The target was ferredoxin, with the sequence: MKVTLIPERCIACGLCQTYSDLFDYHDNGIVKFYQDDQLLAKEVESQPEILEAIKNCPTRALLKD

The starting binder was an antibody Fv, with the sequences: VH: EVQLVESGGGLVQPGGSLRLSCAASGYTSNLPWAHWVRQAPGKGLEWIGGINPYYGYTIFSPKFKGRFTISADTSKNTAYLQMNSLRAEDTAVYYCARQKLFPNFPYWGQGTLVTVSS VL: DIQMTQSPSSLSASVGDRVTITCRASSSVNEKEFHWYQQKPGKAPKLLIYSASTLQSGVPSRFSGSRSGTDFTLTISSLQPEDFATYYCQQLEYGPPLWTFGQGTKVEIK

A model of the two together, with the target as the first chain:
């Protein structure tokens, strides 16, 4: 599945990393992928914790295809 | 140090409109969101809504969606609250607040008073 | 929507007293998104405790926060004259985001 970040919607809540280490944060708390500051979309294996992070993002800053 | 200054409050008649401003200064480049919170005289705090000033994306309490709008001008480092169709119950001190890293409010202005009265 | 009910609504205490303020959520809340604010008369609110129990920078250690179920507690171990204020709890409800404050607890110094 392809996971897409929409940083402009992110409220810097830190919630998504509590579900999955796929996610990390810039210094301002805005979401990024772990170990990649520039990538906005990534193909990953579907996992329950990633789906929960996407489902619970308060501003839908995380999308799946 | 972050400083927030609200302005634009005053006396307005019922049915009127008012635009409040929140000018930010200091280290604001890493503050992701600006929020508006109000407090009626002798009452508690009530969250209105917020904006990501760099992208223009807004969120609102369901109570205020429709009558109030939030905008920003990044060239002036300023967020705005446009209030329309004002009622007596909108009489309050209006604060702007900014989160830093987490969605709590470590930075507040001193507030601006809006009085809606005949 | 989650409602936040504080108790007591007001209290009077002497300098040096232990003061306890409770905030009850109407249903389960994420304690990471539960916060306490202090507001002195004529001033803006000030973030005091975030994530239920973590003190904001510059907050005296006499302040502490804790949780038991849906009850959150703010404690002042030894009340000081500068602690005369109204205290508000706050939580963030997700999907969509909604910040909700308790109605406040006014602390008066005898």
């Amino acid at each position: 599945m392809k996971v897409t970040l929409i940083p402009e919607r992110c409220i810097a809540c830190g919630l998504c990393q509590t579900y999955s280490d796929l996610f990390d944060y810039h210094d301002n708390g805005i979401v990024k992928f772990y170990q990649d500051d520039q990538l906005l979309a990534k193909e990953v294996e579907s996992q329950p914790e990633i789906l929960e992070a996407i489902k619970n993002c308060p501003t839908r800053a995380l999308l799946k295809d | 140090e972050v400083q927030l200054v609200e302005s634009g409050g005053g006396l307005v008649q019922p049915g009127g409109s008012l635009r409040l401003s929140c000018a930010a200064s200091g280290y604001t480049s890493n503050l992701p969101w600006a929020h508006w919170v109000r407090q009626a005289p002798g009452k508690g705090l009530e969250w209105i809504g917020g904006i990501n000033p760099y992208y223009g994306y807004t969120i609102f309490s369901p109570k205020f969606k429709g009558r109030f709008t939030i905008s920003a001008d990044t060239s002036k480092n300023t967020a705005y609250l446009q209030m329309n169709s004002l009622r007596a119950e909108d009489t309050a001190v209006y604060y702007c607040a900014r989160q830093k890293l987490f969605p709590n409010f470590p930075y507040w202005g001193q507030g601006t008073l809006v009085t809606v009265s005949s | 929507d989650i409602q936040m009910t504080q108790s007591p609504s007001s209290l009077s205490a002497s300098v040096g007293d232990r003061v306890t303020i409770t905030c009850r959520a109407s249903s389960s809340v994420n304690e990471k998104e539960f916060h306490w604010y202090q507001q002195k008369p004529g001033k803006a609110p000030k973030l005091l405790i975030y994530s239920a129990s973590t003190l904001q920078s510059g907050v005296p250690s006499r302040f502490s926060g804790s949780r038991s179920g849906t009850d959150f507690t703010l404690t002042i171990s030894s009340l000081q004259p500068e602690d005369f204020a109204t205290y508000y709890c706050q939580q963030l409800e997700y999907g969509p985001p909604l910040w909700t404050f308790g109605q406040g607890t006014k602390v008066e110094i005898k």

The site on ferredoxin comprised the stretch from P7 to L15, which runs from a helix into a loop, along with T18, Y19, Y25, D27 to I30, N56, P58 and T59. Target residues carry no prefix here, while H: and L: mark the binder's heavy and light chains, each numbered sequentially rather than by an antibody scheme. All structures and binding outcomes were computed from models, not measured. Each variant was built on the current lead, the best design up to that point, and compared with it. The first lead was the starting design, which could not be placed reliably on the target.

Predicted binding for the H:W33→A variant was weaker than for the current lead. The mutation cut a large indole in CDR-H1 down to a methyl group. Neither design had a dependable pose, so no particular contact could be blamed, but as a single change it suggested that the tryptophan supplied useful surface or supported its loop.

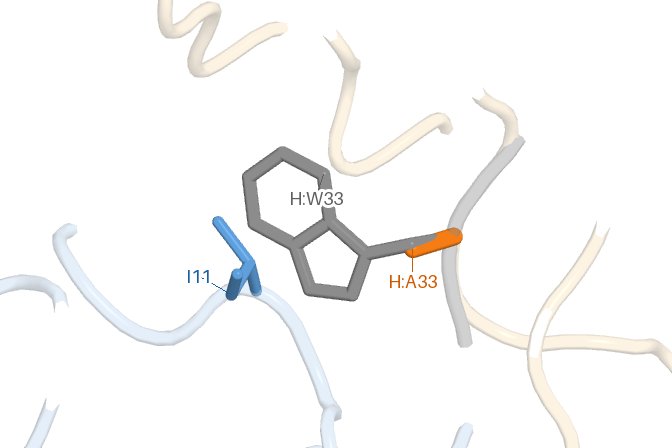
H:W33→A near target I11, with the old binder laid onto the new pose, the old side chain in gray, the new one in orange and the target in blue. The close-ups each come from a single predicted structure, whose polar contacts are dashed; the text follows the consensus of the predictions, so the two can differ.

Our model suggested that H:N52→D, H:P53→T and L:E93→D together made little difference to recognition of the target. They added a negative charge and removed a proline in CDR-H2, and shortened an acidic side chain in CDR-L3. The binding geometry remained uncertain, and the starting design stayed in the lead.

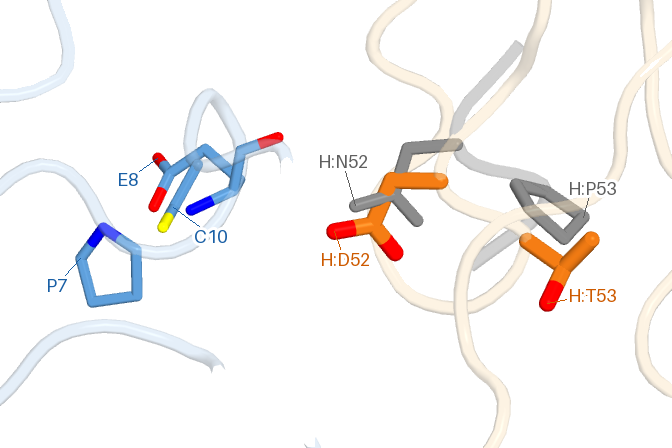
H:N52→D and H:P53→T, shown with target P7, E8 and C10.

The combination of H:P32→M, H:K100→Y and H:P103→F was predicted to harm binding. It put bulky, largely hydrophobic groups into CDR-H1 and CDR-H3 at the expense of two prolines and a positive charge. With no trustworthy pose before or after, contacts could not explain the decline, and the variant was dropped.

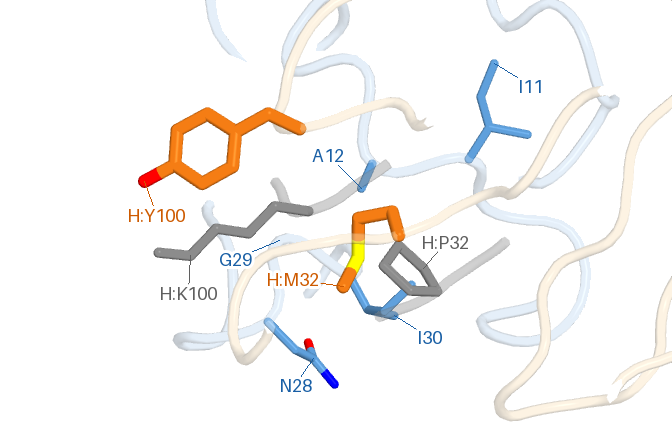
H:P32→M and H:K100→Y, shown with target I11, A12 and N28 to I30.

Modelled binding after H:Y57→I and H:L101→E was worse than that of the current lead. CDR-H2 lost an aromatic ring, and a hydrophobic residue in CDR-H3 became acidic. A carboxylate is costly to bury without a partner, but the placement was too uncertain to show whether that happened here.

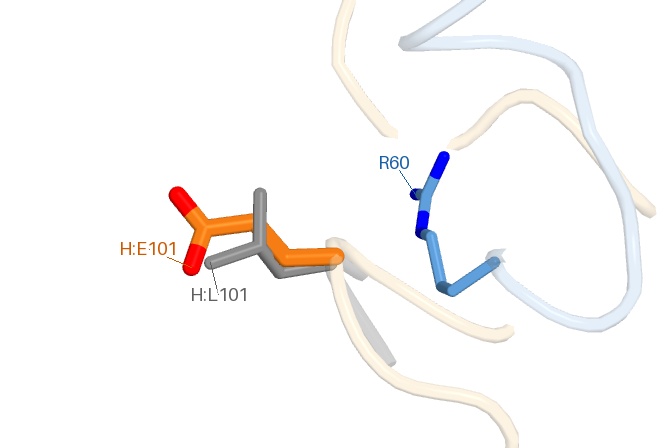
H:L101→E and target R60, with the old binder laid onto the new pose.

Relative to the current lead, H:Y55→L made the antibody a poorer predicted binder. Leucine kept some hydrophobic bulk in CDR-H2 but lacked the flat ring and hydroxyl of tyrosine. Since nothing else changed, one of those features probably mattered, although the unsettled pose identified no partner on the target.

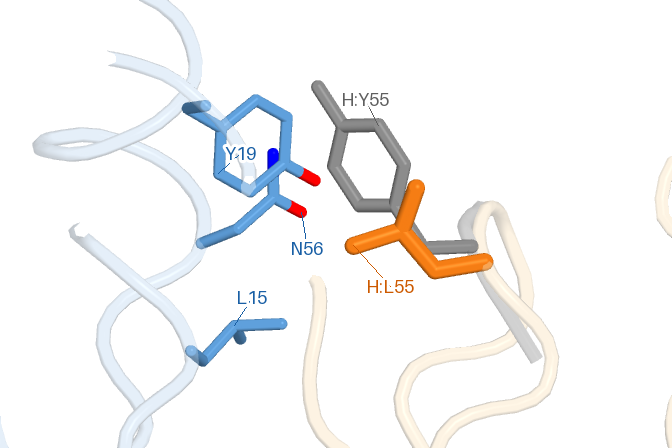
H:Y55→L and target L15, Y19 and N56, with the old binder superimposed on the new pose.

Computed binding strength for the variant carrying H:Y57→D, L:P97→Y and L:W99→Y was lower than for the current lead. It exchanged a CDR-H2 ring for a charge and redistributed aromatic bulk in CDR-L3. Again there were no reliable contacts to interpret, and the starting design was retained.

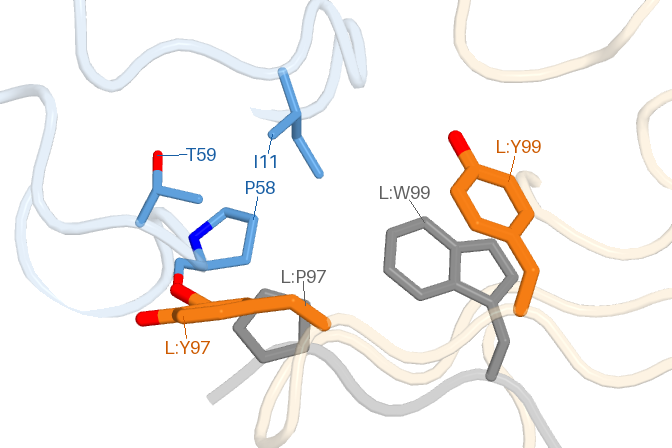
L:P97→Y and L:W99→Y, shown with target I11, P58 and T59.

Our model suggested that H:L101→F, H:P103→T and L:E93→D enhanced recognition of the target. The antibody now took up a well-defined pose, in which CDR-H3 laid H:F101 against D27 and N28 and set H:T103 against C13. L:D93 made no consistent contact. A broad ring and a compact threonine plausibly suited these target loops, though no mutation was tested alone. All three were carried forward into the new lead.

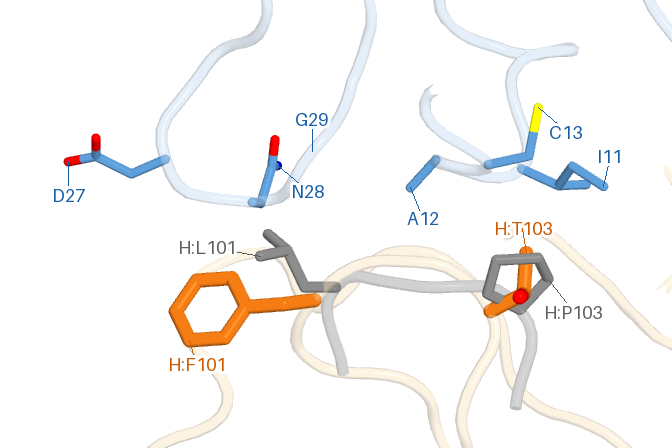
H:L101→F and H:P103→T, shown with target I11 to C13 and D27 to G29.

Together, H:Y57→W, H:F102→N and L:E33→K were detrimental to predicted binding. In the current lead, H:Y57 rested against R9, H:F102 brushed A12, C13 and G14, and L:E33 just reached C13. The variant no longer settled into a reliable pose. An oversized ring, a loss of nonpolar surface or the reversed charge could each have contributed, and none was kept.

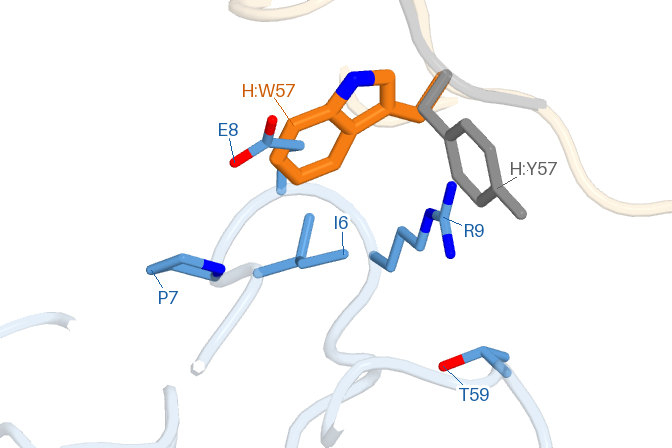
H:Y57→W and target I6 to R9 and T59, with the variant laid onto the earlier design's pose.

After L:E33→N and L:W99→F, binding was expected to be better than that of the current lead. Where glutamate had only grazed C13, L:N33 sat against it, and L:F99 preserved the tryptophan's contact with I11. Nearby, L:N30 gained packing with L15 and L:K32 with G14. A shorter, neutral amide may have let CDR-L1 approach this uncharged stretch more closely, though the smaller ring could also have helped. This variant became the lead.

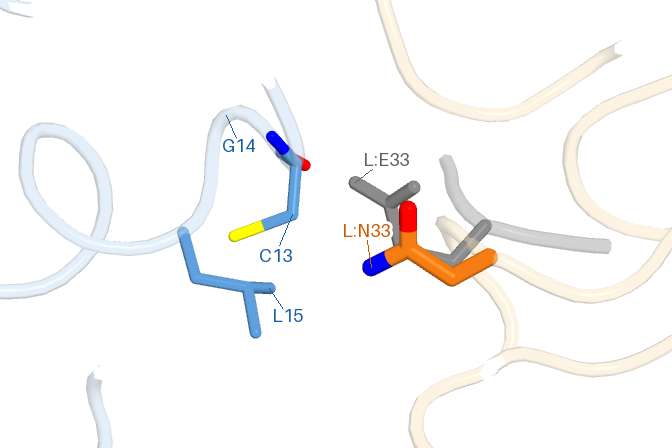
L:E33→N beside target C13, G14 and L15.

Compared with the current lead, H:P32→I, H:N52→L and H:F102→M gave a far poorer binder in the model. Beforehand, H:P32 lightly touched N28 and I30, H:N52 skimmed P7 and E8, and H:F102 lay against G14. Afterwards the antibody could not be placed with confidence. Glycine leaves backbone exposed for a flat ring to cover, which flexible methionine may have done less well, but losing the rigid proline or the polar asparagine could have mattered as much.

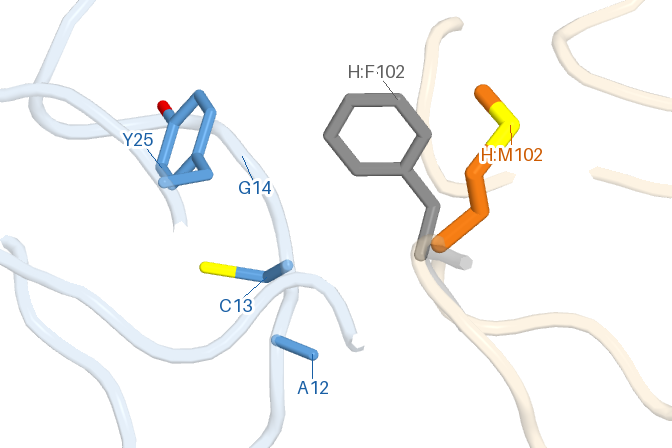
H:F102→M and target A12, C13, G14 and Y25, with the variant superimposed on the earlier design's pose.

Predicted binding strength for the H:H35→Y variant was far higher than for the current lead. Both histidine and tyrosine made only glancing contact with I11, so direct contact did not explain the gain. Elsewhere, H:P32 and H:F101 came to rest on A12 and H:Y55 on P7, while packing was lost between H:F101 and N28, L:K32 and G14, and L:F99 and I11. The larger ring may have acted indirectly, by shifting how the heavy-chain loops sat. The variant took over as lead.

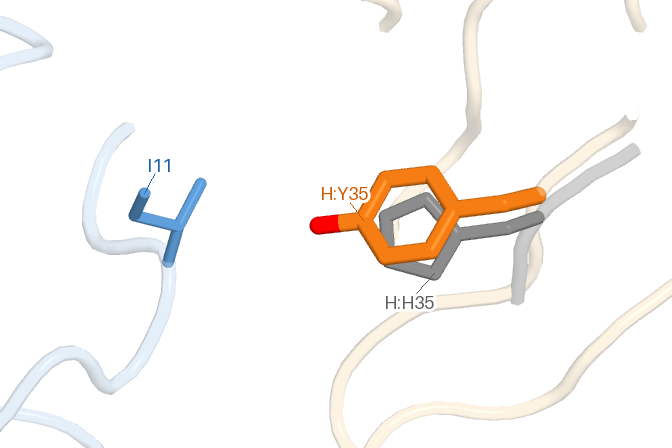
H:H35→Y near target I11.

Our model suggested that H:F101→H, H:T103→I and L:D93→G severely hindered recognition of the target. H:F101 had covered A12, G14, Y25 and G29, whereas histidine found no stable partner. H:I103 kept C13 and added I11, and L:G93 gave up a faint contact with P58. H:Y55, H:Y57 and L:L98 also lost their packing with P7, E8 and I11, respectively. A smaller, more polar ring on a largely nonpolar patch was a likely contributor, and the lead was unchanged.

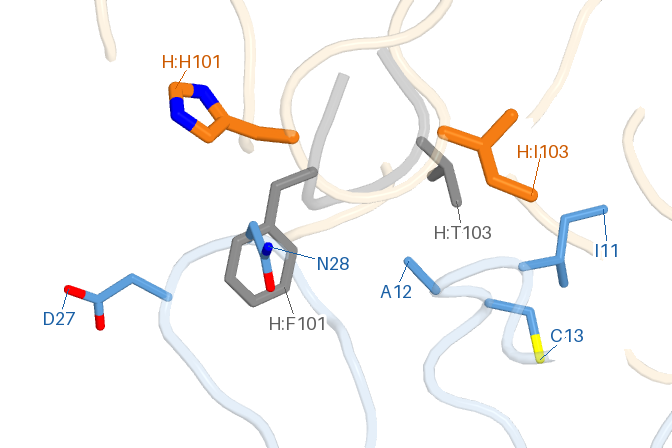
H:F101→H and H:T103→I with target I11 to C13, D27 and N28, the old binder laid onto the new pose.

The set H:Y35→H, H:Y54→D and L:K32→L was beneficial for computed binding. The restored histidine grazed I11 as tyrosine had, neither residue at H:54 held a contact, and L:L32 added a light touch on G14 to the one on T18. The clearer changes lay elsewhere: H:N52 formed a hydrogen bond to the E8 backbone, and H:T103 and L:F99 gained packing with I11 as L:L92 lost it. All three mutations entered the lead. Because tyrosine at H:35 had been strongly favored on its own, this result did not show that the reversion itself helped.

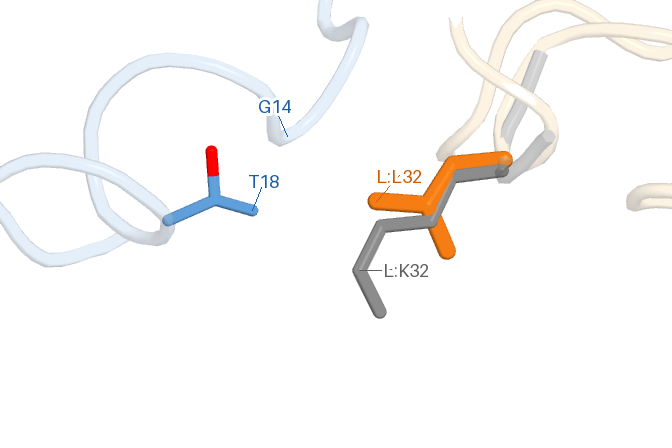
L:K32→L beside target G14 and T18.

Modelled binding after H:T103→F, L:N33→H and L:Y94→S was much worse than that of the current lead. H:F103 held I11 but lost C13. L:H33 preserved the asparagine's packing and hydrogen bond to the C13 backbone, and also reached L15. L:Y94 had spanned L15 and P58, whereas serine scarcely reached P58. In addition, L:L92 shifted from C13 to I11, and L:L98 came away from I11 and T59. Removing the tyrosine ring and crowding H:103 therefore seemed likelier causes than the histidine. The variant was discarded.

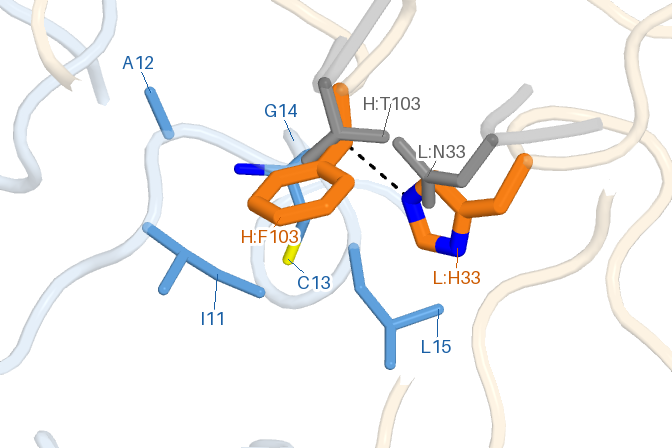
L:N33→H and H:T103→F along target residues I11 to L15.

Relative to the current lead, L:G95→L and L:L98→F made the antibody a far weaker predicted binder. L:L95 packed against P58 and R60, where glycine had no lasting contact, but L:F98 lost the leucine's hold on I11 and T59. H:P32 also left A12, and H:F101 traded G14 and Y25 for D27. A new hydrogen bond from the H:N30 backbone to N28 and packing of L:P97 on T59 did not make up the difference. Extra bulk in CDR-L3 may have displaced the antibody, adding peripheral contacts at the expense of central ones.

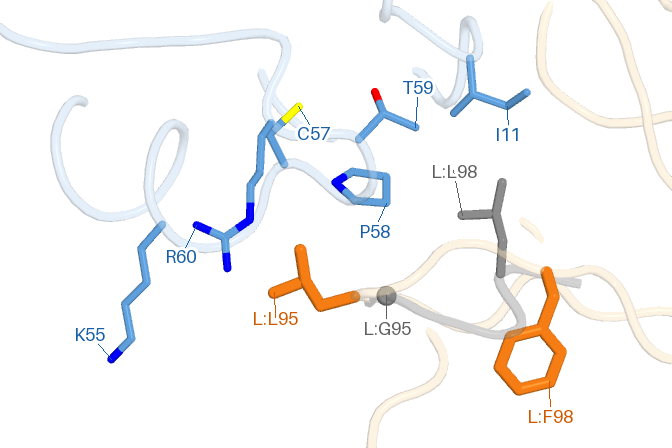
L:L98→F and L:G95→L, shown with target I11, K55 and C57 to R60.

Computed affinity for the variant with H:W33→Y, H:Y55→D and L:N30→S was lower than for the current lead. The tryptophan had packed against C10 and I11 and hydrogen-bonded to the C10 backbone. Tyrosine kept I11 but moved its other interactions to R9. H:D55 merely brushed E8 and R9 where the ring had covered P7 and E8, and L:S30 loosened the contact with L15. H:Y57 exchanged E8 for a hydrogen bond to the T59 backbone, H:F101 left G14 and Y25 for N28, and H:F102 picked up Y25. The decline agreed with the earlier single mutations at H:33 and H:55, though it could not be assigned to either position.

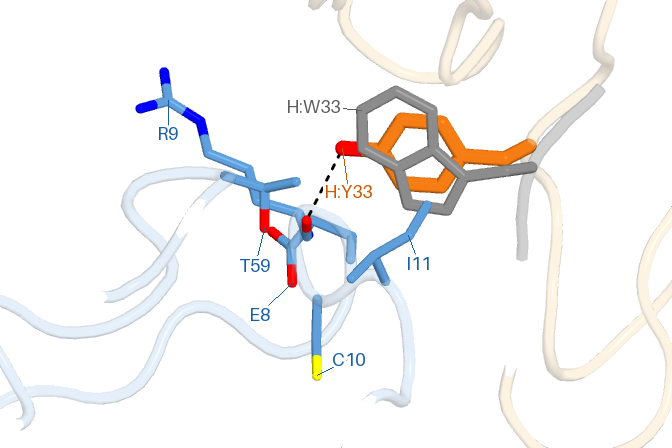
H:W33→Y and target E8 to I11 and T59, with the old binder laid onto the new pose.

Our model suggested that H:F101→L and L:L92→F hindered recognition of the target. H:L101 retained A12 and G29 but no longer covered G14 and Y25. L:F92 added I11 to its contacts with C13 and P58, and H:I59 also reached I11, but H:T103 lost that residue and L:L98 lost both I11 and T59. Leucine was probably too small to span the patch under H:101, while the new ring may have crowded its neighbors. Neither mutation was kept.

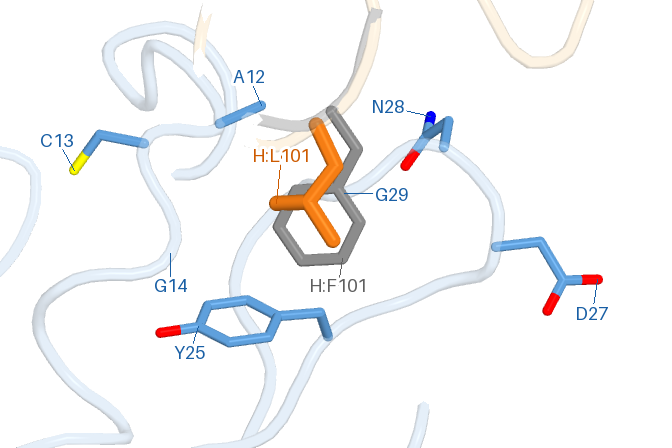
H:F101→L, shown with target A12 to G14, Y25 and D27 to G29.

The best design overall was the lead produced by H:Y35→H, H:Y54→D and L:K32→L. It differed from the start by H:Y54→D, H:L101→F, H:P103→T, L:K32→L, L:E33→N, L:E93→D and L:W99→F, with H:35 back at its original histidine. It had a confidently modelled interface and was predicted to bind far better than the starting design.

Its sequences were: VH: EVQLVESGGGLVQPGGSLRLSCAASGYTSNLPWAHWVRQAPGKGLEWIGGINPDYGYTIFSPKFKGRFTISADTSKNTAYLQMNSLRAEDTAVYYCARQKFFTNFPYWGQGTLVTVSS VL: DIQMTQSPSSLSASVGDRVTITCRASSSVNELNFHWYQQKPGKAPKLLIYSASTLQSGVPSRFSGSRSGTDFTLTISSLQPEDFATYYCQQLDYGPPLFTFGQGTKVEIK

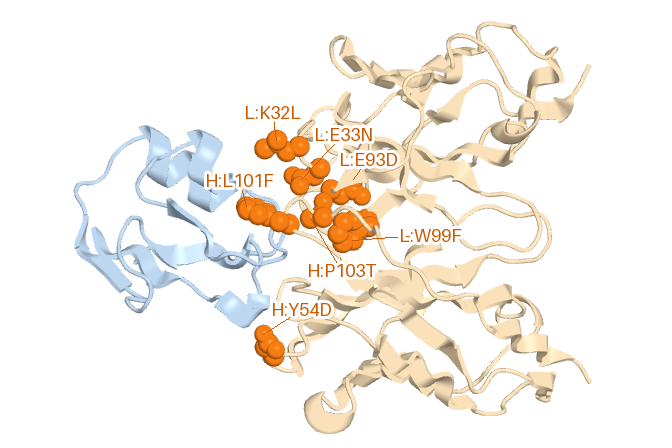
The whole final complex, with ferredoxin in pale blue, the binder in pale orange and the side chains that differ from the start as orange spheres.

Taken together, the predictions favored a binder that enclosed the target loop from C10 to L15, packing against its nonpolar surface and hydrogen-bonding to its backbone. H:W33 bonded to the backbone of C10, H:Q99 to that of I11, the main chain of H:F102 to that of A12, and L:N33 to that of C13. Aromatic side chains were preferred over broad surfaces: tryptophan at H:33, phenylalanine at H:101 and H:102 around G14, tyrosine at H:55 and H:57 along P7 to R9, and tyrosine at L:94 across L15 and P58. Only the preferences at H:33 and H:55 among these were supported by single mutations, and the rest were inferred from combinations.

Around I11 and C13, the models favored moderate, uncharged side chains: threonine at H:103, asparagine at L:33, leucine at L:92 and L:98, and phenylalanine at L:99. H:P32 against A12 and I30, and H:N52 bonded to the E8 backbone, rounded out the interface, while H:35 could hold either tyrosine or histidine. The changes to avoid, on these predictions, were replacing the contacting aromatic rings with smaller or polar groups and adding bulk at H:103, L:92, L:95 or L:98, since variants that did so fared worse even when they made new contacts.